# Substitutions in a nanobody against a MarR regulator

The target is a MarR family transcriptional regulator from an unclassified Streptomyces.

Target sequence: MNRITPRQWAILEALRDHLAECGVGLTVRELGERVGLASSSSASHRLHRLEAARLLTRSGREWTTVTLTGAAVKLLAHRPLVGSRRVV

Starting nanobody, numbered sequentially: QVQLVESGGGLAKPGGSLRLSCVATGTISYIIAMGWYRQAPGKDRELVAEILSDGRTKYADSVKGRFTISRDDAKNAVYLQMSDLKSEDTAVYYCNIIILKNVDGDVDIDQYWGQGTRVTVSS

In silico complex, binder last:
């Protein structure tokens, strides 16, 4: 029962975009700022949960070494859109 | 309603080989990861090997070069080929899978464990 929360979706999207742009992951502080988390411990906790879910993996100790797994890439590519039409 | 059936454990001599198998049955949507953990008496459960849906693998340092993990996605099965067995490999081996599920437009990630299969390596 480990539902992917809106904050965890935002983290995955932020990491995907930053990796595509810069080739490295965000620091814990940078990630927290980008997704609106009040503390680095909260950002670190969410990153560890995503890693435990095998949506993220690291080649080193620092989170800047993170990559998305194939499961995470598939998940982001197939995320259901909540209606694509605009609200009038 | 996911069930794991483990097999292949038993008694081996040092230097011997065993092949563990684990087959997942039930309502299975997408398996993110499959793996083997072990627990020796008086010790914590530890990762032995895992394989992700994208083919990435991870091994405990103590088994690198001796154990090989593989998966058969058509059968929802994971295998652990254990070679050059040592007395330190004696443990109960547990199959583990991580599954992605869609639930009412949300995404859940669930973990399942097998009952364990005993491996004993003794002279």
């Amino acid at each position: 029962m480990n539902r992917i929360t809106p904050r965890q979706w935002a983290i995955l999207e932020a990491l995907r975009d930053h990796l595509a742009e810069c080739g490295v992951g965000l620091t814990v502080r940078e990630l927290g700022e980008r997704v609106g988390l009040a503390s680095s411990s909260s950002a670190s906790h969410r990153l560890h949960r995503l890693e435990a879910a095998r949506l993220l993996t690291r080649s080193g100790r620092e989170w800047t070494t993170v990559t998305l797994t194939g499961a995470a890439v598939k998940l982001l590519a197939h995320r259901p859109l909540v209606g694509s039409r605009r609200v009038v | 309603q996911v069930q794991l059936v483990e097999s292949g454990g038993g008694l081996a001599k040092p230097g011997g080989s065993l092949r563990l198998s684990c087959v997942a049955t039930g309502t299975i949507s997408y398996i993110i990861a499959m793996g083997w953990y072990r627990q020796a008496p008086g010790k914590d459960r530890e990762l032995v090997a895992e394989i992700l849906s994208d083919g990435r693998t991870k091994y405990a340092d103590s088994v690198k070069g001796r154990f090989t993990i593989s998966r058969d996605d058509a059968k929802n099965a994971v295998y652990l080929q254990m070679s050059d067995l040592k007395s330190e490999d004696t443990a109960v081996y547990y199959c583990n899978i991580i599954i992605l599920k869609n639930v009412d437009g949300d995404v859940d990630i669930d973990q399942y464990w097998g009952q364990g299969t005993r491996v004993t390596v003794s002279s």

All structures and binding outcomes here are computer predictions, not measurements.

## Asp108Trp+Gln111Lys

Problem: What happens to binding when the nanobody carries Asp108Trp+Gln111Lys?

Solution: Predicted binding improves. In the binder's CDR3 loop, position 108 trades a salt bridge with target Arg3 for aromatic packing against target Asn2 and Arg3. Binder Lys111 brings a like charge near target Arg54, and binder Ile109 leaves target Leu55. The new packing may outweigh these costs, but neither substitution is isolated. Both carry forward.

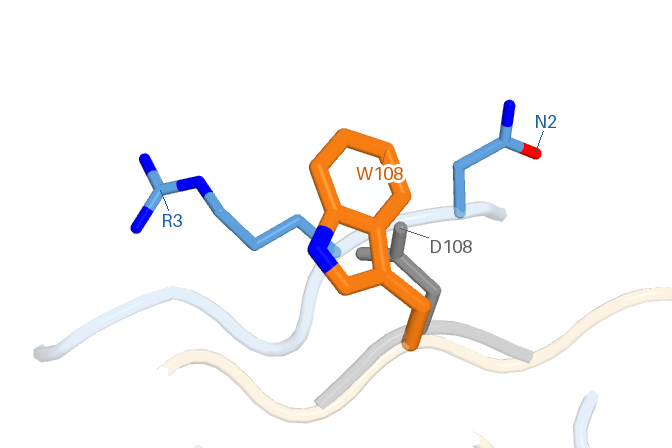
Asp108Trp, with the old side chain gray, the new one orange, and target Asn2 and Arg3 blue. Each close-up shows one of several predicted models, with close polar atoms joined by dashes; some don't hold up in repeat predictions, and the text doesn't count them.

## Tyr30Arg+Leu52Tyr+Asp106Tyr+Ile109Val

Problem: Do these substitutions make the association less stable?

Solution: Yes, far less in the prediction, with no reliable pose. In the running best, binder Tyr30 rests against target Ala71 and Lys74, and binder Ile109 against target Met1, Ile4 and Ala53. Arginine might repel that lysine, while the shorter valine could loosen the packing.

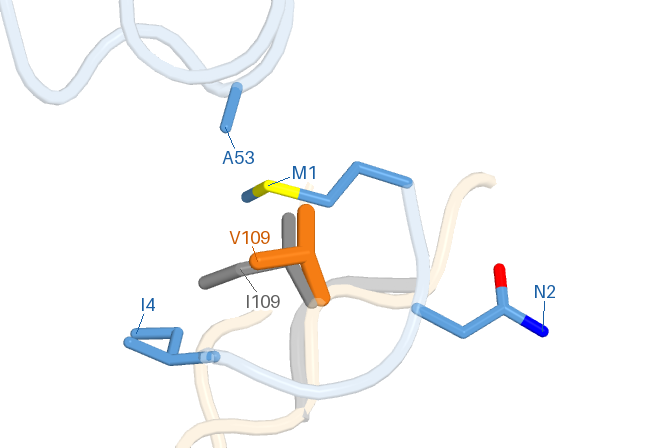
Ile109Val overlaid on the earlier pose, beside target Met1, Asn2, Ile4 and Ala53.

## Leu52Pro+Ser53Gly+Asp106Asn+Val107Ile

Problem: Which bin fits this candidate: stronger binder, weaker binder, or no change?

Solution: A much weaker predicted binder, whose placement is uncertain. Proline and glycine could distort CDR2, where Leu52 meets target Arg54 and Thr69. Isoleucine might also crowd binder Val107's place among target Ile4, Trp9 and Leu75.

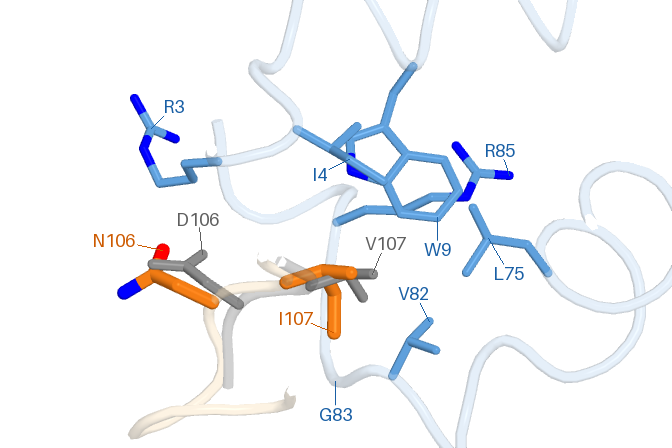
Val107Ile+Asp106Asn with target Arg3, Ile4, Trp9 and Leu75.

## Asp54Ser+Lys111Glu

Problem: Plainly, does Asp54Ser+Lys111Glu help or harm?

Solution: It harms predicted binding severely, leaving no dependable complex. Binder Asp54 hydrogen-bonds to the backbone of target Gly70, which serine may not reach. Glutamate near target Arg54 looks attractive on paper, so that charge pairing does not explain the result.

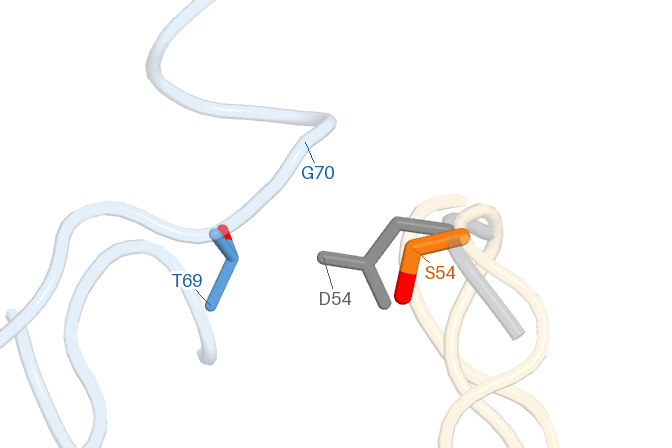
Asp54Ser overlaid on the earlier pose, beside target Thr69 and Gly70.

## Ala33Thr+Glu50Asn+Leu52Tyr+Ser53Gly

Problem: How does binding respond to these substitutions?

Solution: Computed binding deteriorates sharply, and the new contacts are unresolved. Binder Ala33, Glu50 and Leu52 all surround target Arg54 in the running best. Neutral asparagine cannot keep Glu50's salt bridge, and the larger threonine and tyrosine may crowd the arginine.

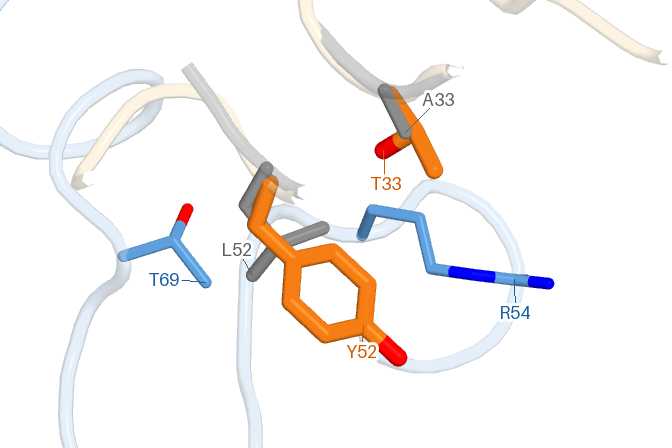
Leu52Tyr+Ala33Thr overlaid on the earlier pose, beside target Arg54 and Thr69.

## Glu50Ala+Ile98Leu

Problem: Does Glu50Ala+Ile98Leu destabilize the association?

Solution: Yes, modelled stability falls steeply, and no clear arrangement emerges. Both original residues contact target Arg54. Alanine removes its countercharge, while leucine reshapes the adjoining hydrophobic surface. The salt bridge is the likelier loss, though it is not tested alone.

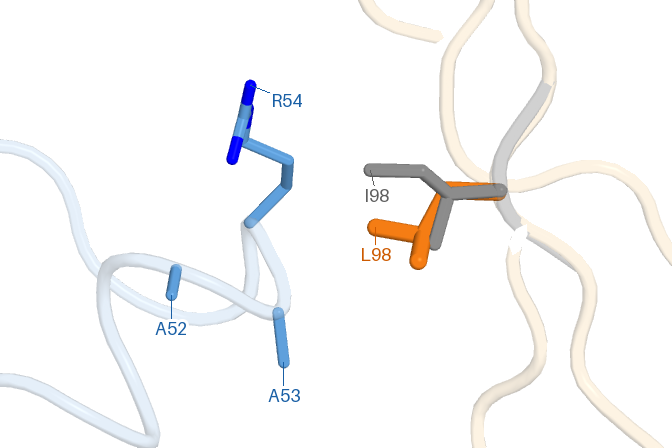
Ile98Leu overlaid on the earlier pose, beside target Ala52, Ala53 and Arg54.

## Glu50Pro+Leu100Asn

Problem: Is this candidate stronger, weaker, or unchanged?

Solution: Far weaker by prediction, without a trustworthy pose. Proline removes the same salt bridge and may disturb the binder's backbone. Asparagine also puts a polar group where binder Leu100 lies against hydrophobic target Leu75.

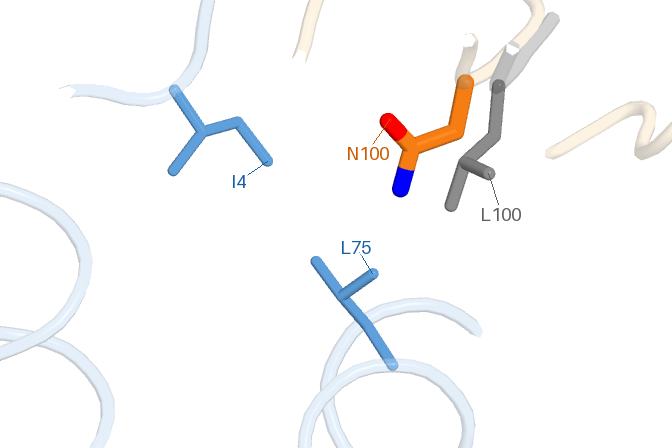
Leu100Asn overlaid on the earlier pose, beside target Ile4 and Leu75.

## Ile99Val+Asn102Arg

Problem: Does Ile99Val+Asn102Arg help or harm binding?

Solution: It helps predicted binding, and both substitutions join the running best. Neither original residue contacts the target consistently, nor does Val99. Binder Arg102, however, hydrogen-bonds to the backbone of target His78, so its longer reach plausibly extends the interface.

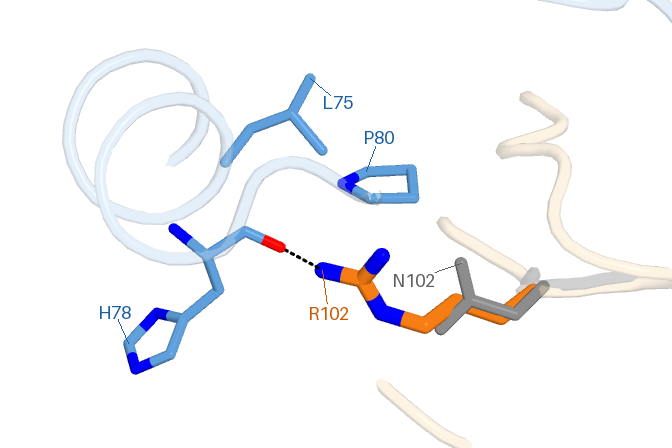
Asn102Arg with target Leu75, His78 and Pro80.

## Lys101Asn+Asp106Glu+Trp108Asp+Asp110Asn

Problem: What happens to binding with these CDR3 substitutions?

Solution: Binding is expected to improve, and all four carry forward. Binder Asp108 regains its salt bridge with target Arg3, against which position 106 still packs. Binder Asn110 settles against target Met1, previously only grazed, and binder Ile109 recovers target Leu55. Position 101 stays without a lasting contact. Tryptophan, then, is not required at 108.

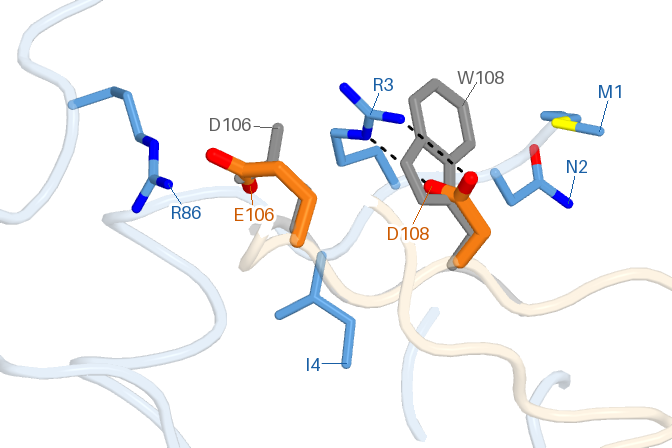
Trp108Asp+Asp106Glu with target Met1, Asn2, Arg3 and Ile4.

## Met34Arg+Arg56Ala

Problem: Does Met34Arg+Arg56Ala make the complex less stable?

Solution: Yes, predicted stability drops. Alanine loses binder Arg56's hydrogen bonds to target Thr67 and the backbone of target Leu68. Binder position 34 has no persistent target contact either way, but a charge there might disturb the nanobody's fold. This pair cannot separate the two explanations.

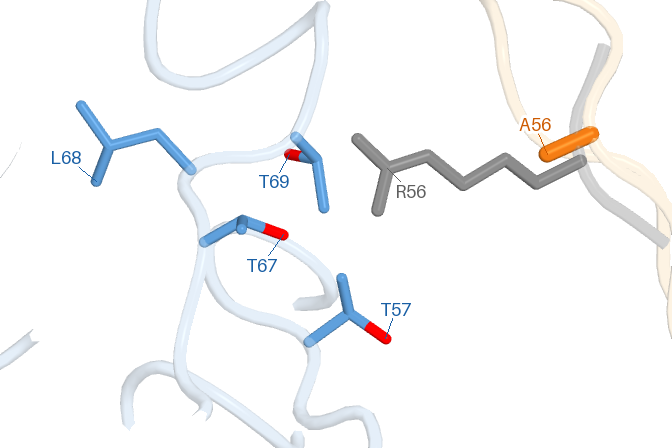
Arg56Ala with target Thr57, Thr67, Leu68 and Thr69.

## Tyr30Glu+Leu52Ser+Arg102Pro+Asp104Ile

Problem: Where does this candidate belong: stronger, weaker, or no change?

Solution: Much weaker, as modelled, with no settled pose. Glutamate removes the ring lying on target Ala71 and Lys74, serine offers target Arg54 less surface, and proline cannot donate the hydrogen bond to target His78. Any could contribute. Binder Asp104 has no regular contact to lose.

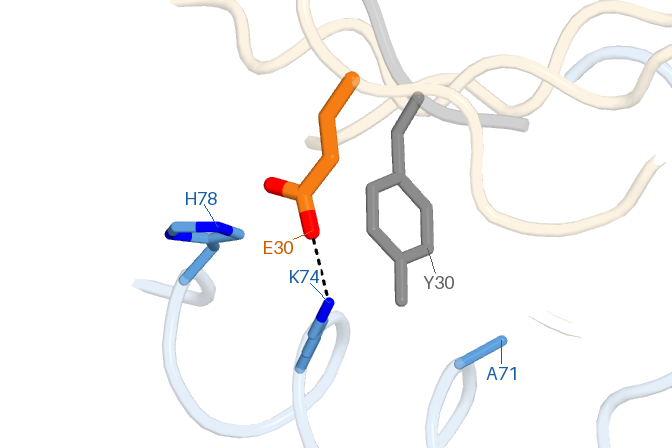
Tyr30Glu with target Ala71, Lys74 and His78.

## Arg56Tyr+Ile98Trp

Problem: Is Arg56Tyr+Ile98Trp a help or a harm?

Solution: It does great harm to predicted binding. Binder Trp98 touches target Ala52 and Ala53 as well as Arg54, and binder Asp108 gains target Asn2. Yet binder Ile109 loses target Ala53, and position 56 loses its hydrogen bonds. The bulky ring may gain its contacts by displacing a well-fitted neighbour.

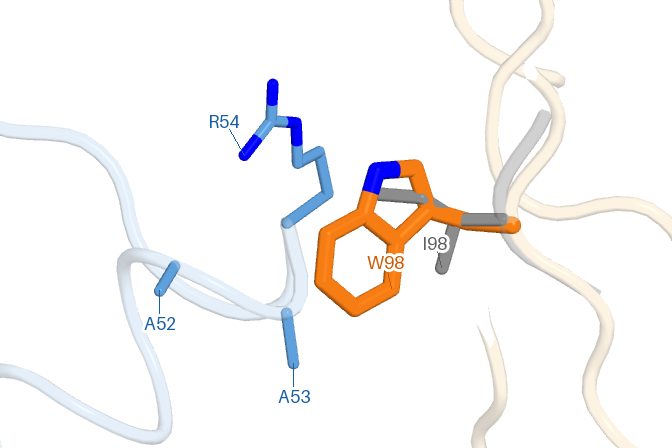
Ile98Trp with target Ala52, Ala53 and Arg54.

## Asp54His+Ile98Trp+Arg102Trp+Gly105Phe

Problem: What becomes of binding with these aromatic substitutions?

Solution: Predicted binding deteriorates greatly, and the binder cannot be placed reliably. Rings replace the hydrogen-bond partners of target Gly70 and His78, and a glycine that brushes target Pro80. Binder Trp98 may again cause crowding, but shares the suspicion.

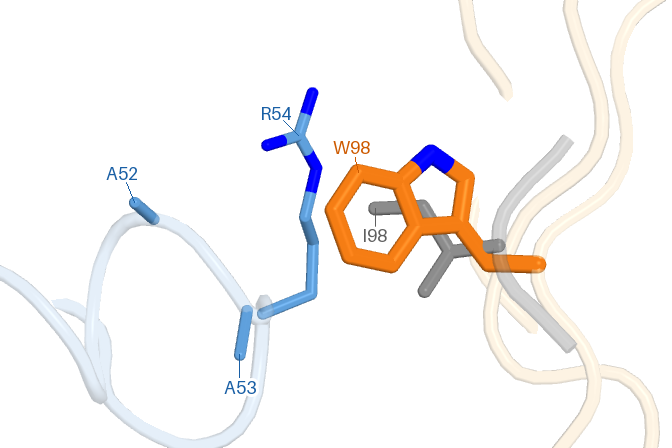
Ile98Trp in this candidate, with target Ala52, Ala53 and Arg54.

## Ser29Asp+Arg56Ala+Thr57Ile+Leu100Ala

Problem: Do these substitutions loosen the association?

Solution: No, the computed association becomes more stable, and all four are kept. The contacts hardly explain why. Binder positions 29 and 57 still lack steady partners, Ala56 gives up arginine's hydrogen bonds, and Ala100 only skims target Leu75, although binder Asp108 gains target Asn2. Binder Arg56 is dispensable here, which makes Met34Arg the likelier cause of the earlier decline.

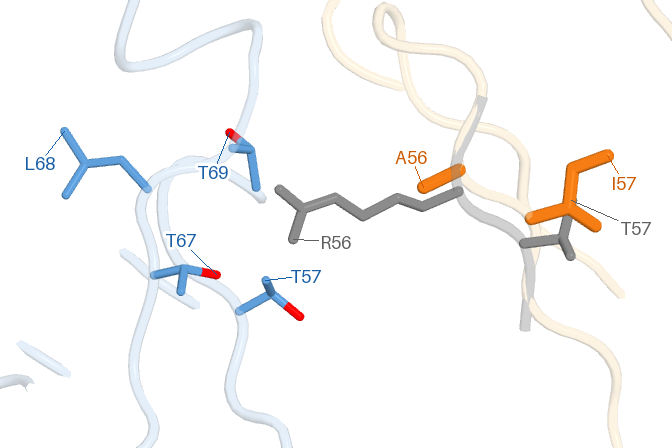
Binder Arg56Ala+Thr57Ile with target Thr57, Thr67, Leu68 and Thr69.

## Leu52Arg+Arg102Thr+Asn110Asp+Lys111Gln

Problem: Stronger binder, weaker binder, or no change?

Solution: Essentially no predicted change, so the running best stands. Binder Arg52 lies against target Thr69, and both this position and binder Ala33 lose target Arg54. Binder positions 102 and 111 lose hydrogen bonds to the target backbone at His78 and Ala52, while 110 remains marginal. Removing lysine's charge near target Arg54 may compensate.

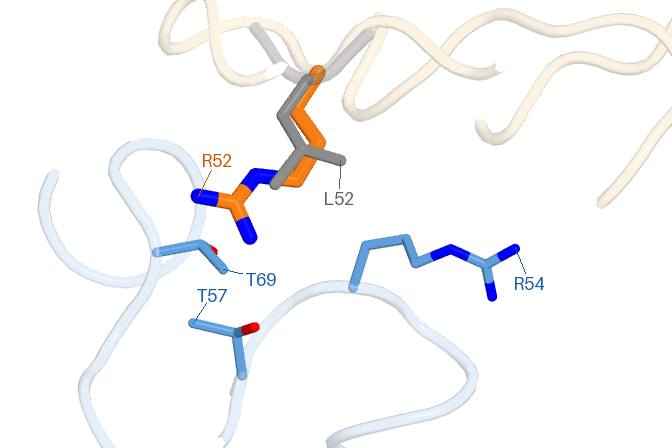
Leu52Arg with target Arg54, Thr57 and Thr69.

## Asp108Gln+Ile109Asp

Problem: Put plainly, does Asp108Gln+Ile109Asp help or harm?

Solution: It harms modelled binding badly, and no credible pose remains. Glutamine cannot form the salt bridge with target Arg3. Aspartate puts a charge where binder Ile109 nestles among target Ile4, Ala53 and Leu55, probably a costly place to bury one.

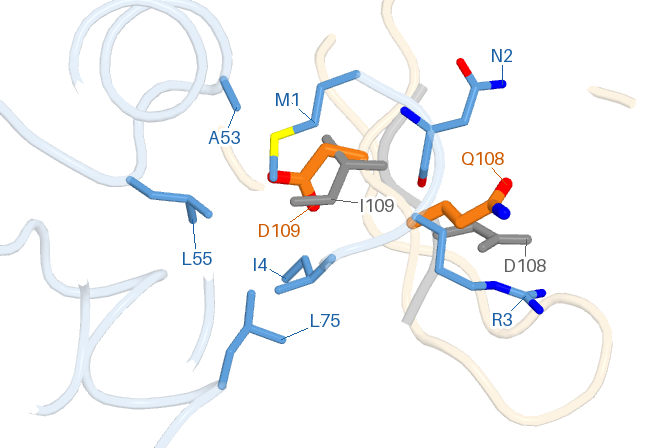
Ile109Asp+Asp108Gln overlaid on the earlier pose, beside target Arg3, Ile4, Ala53 and Leu55.

## What this target wants

The overall best is the candidate that adds Ser29Asp+Arg56Ala+Thr57Ile+Leu100Ala, and it is predicted to bind far better than the start. It also retains Ile99Val+Lys101Asn+Asn102Arg+Asp106Glu+Asp110Asn+Gln111Lys.

Final sequence: QVQLVESGGGLAKPGGSLRLSCVATGTIDYIIAMGWYRQAPGKDRELVAEILSDGAIKYADSVKGRFTISRDDAKNAVYLQMSDLKSEDTAVYYCNIIVANRVDGEVDINKYWGQGTRVTVSS

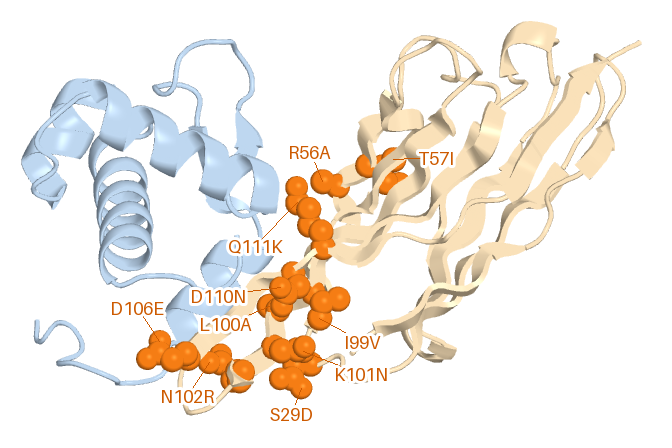
The final complex, with the target pale blue, the binder pale orange, and side chains that differ from the start as orange spheres.

The predictions favor enclosing target Arg54 with an acid at binder position 50, a hydrogen bond from Tyr37, and aliphatic side chains at 32, 33 and 98. They also favor hydrophobic binder Val107 and Ile109, which pair backbones with the target's N-terminus and pack around its Ile4. Acidic binder residues at 106 and 108 suit target Arg3, though 108 also tolerates tryptophan.

Elsewhere, binder Tyr30 covers target Ala71 and Lys74, while binder Asp54 and Arg102 hydrogen-bond to the target backbone. Binder positions 52, 56, 100 and 102 can change in some combinations.

Because every candidate combines substitutions, individual effects remain inferences. With that caution, the predictions favor keeping binder Tyr30, Glu50 and Asp54, and avoiding proline at 50 or 52, a bulky ring at 98 and a charge at 109.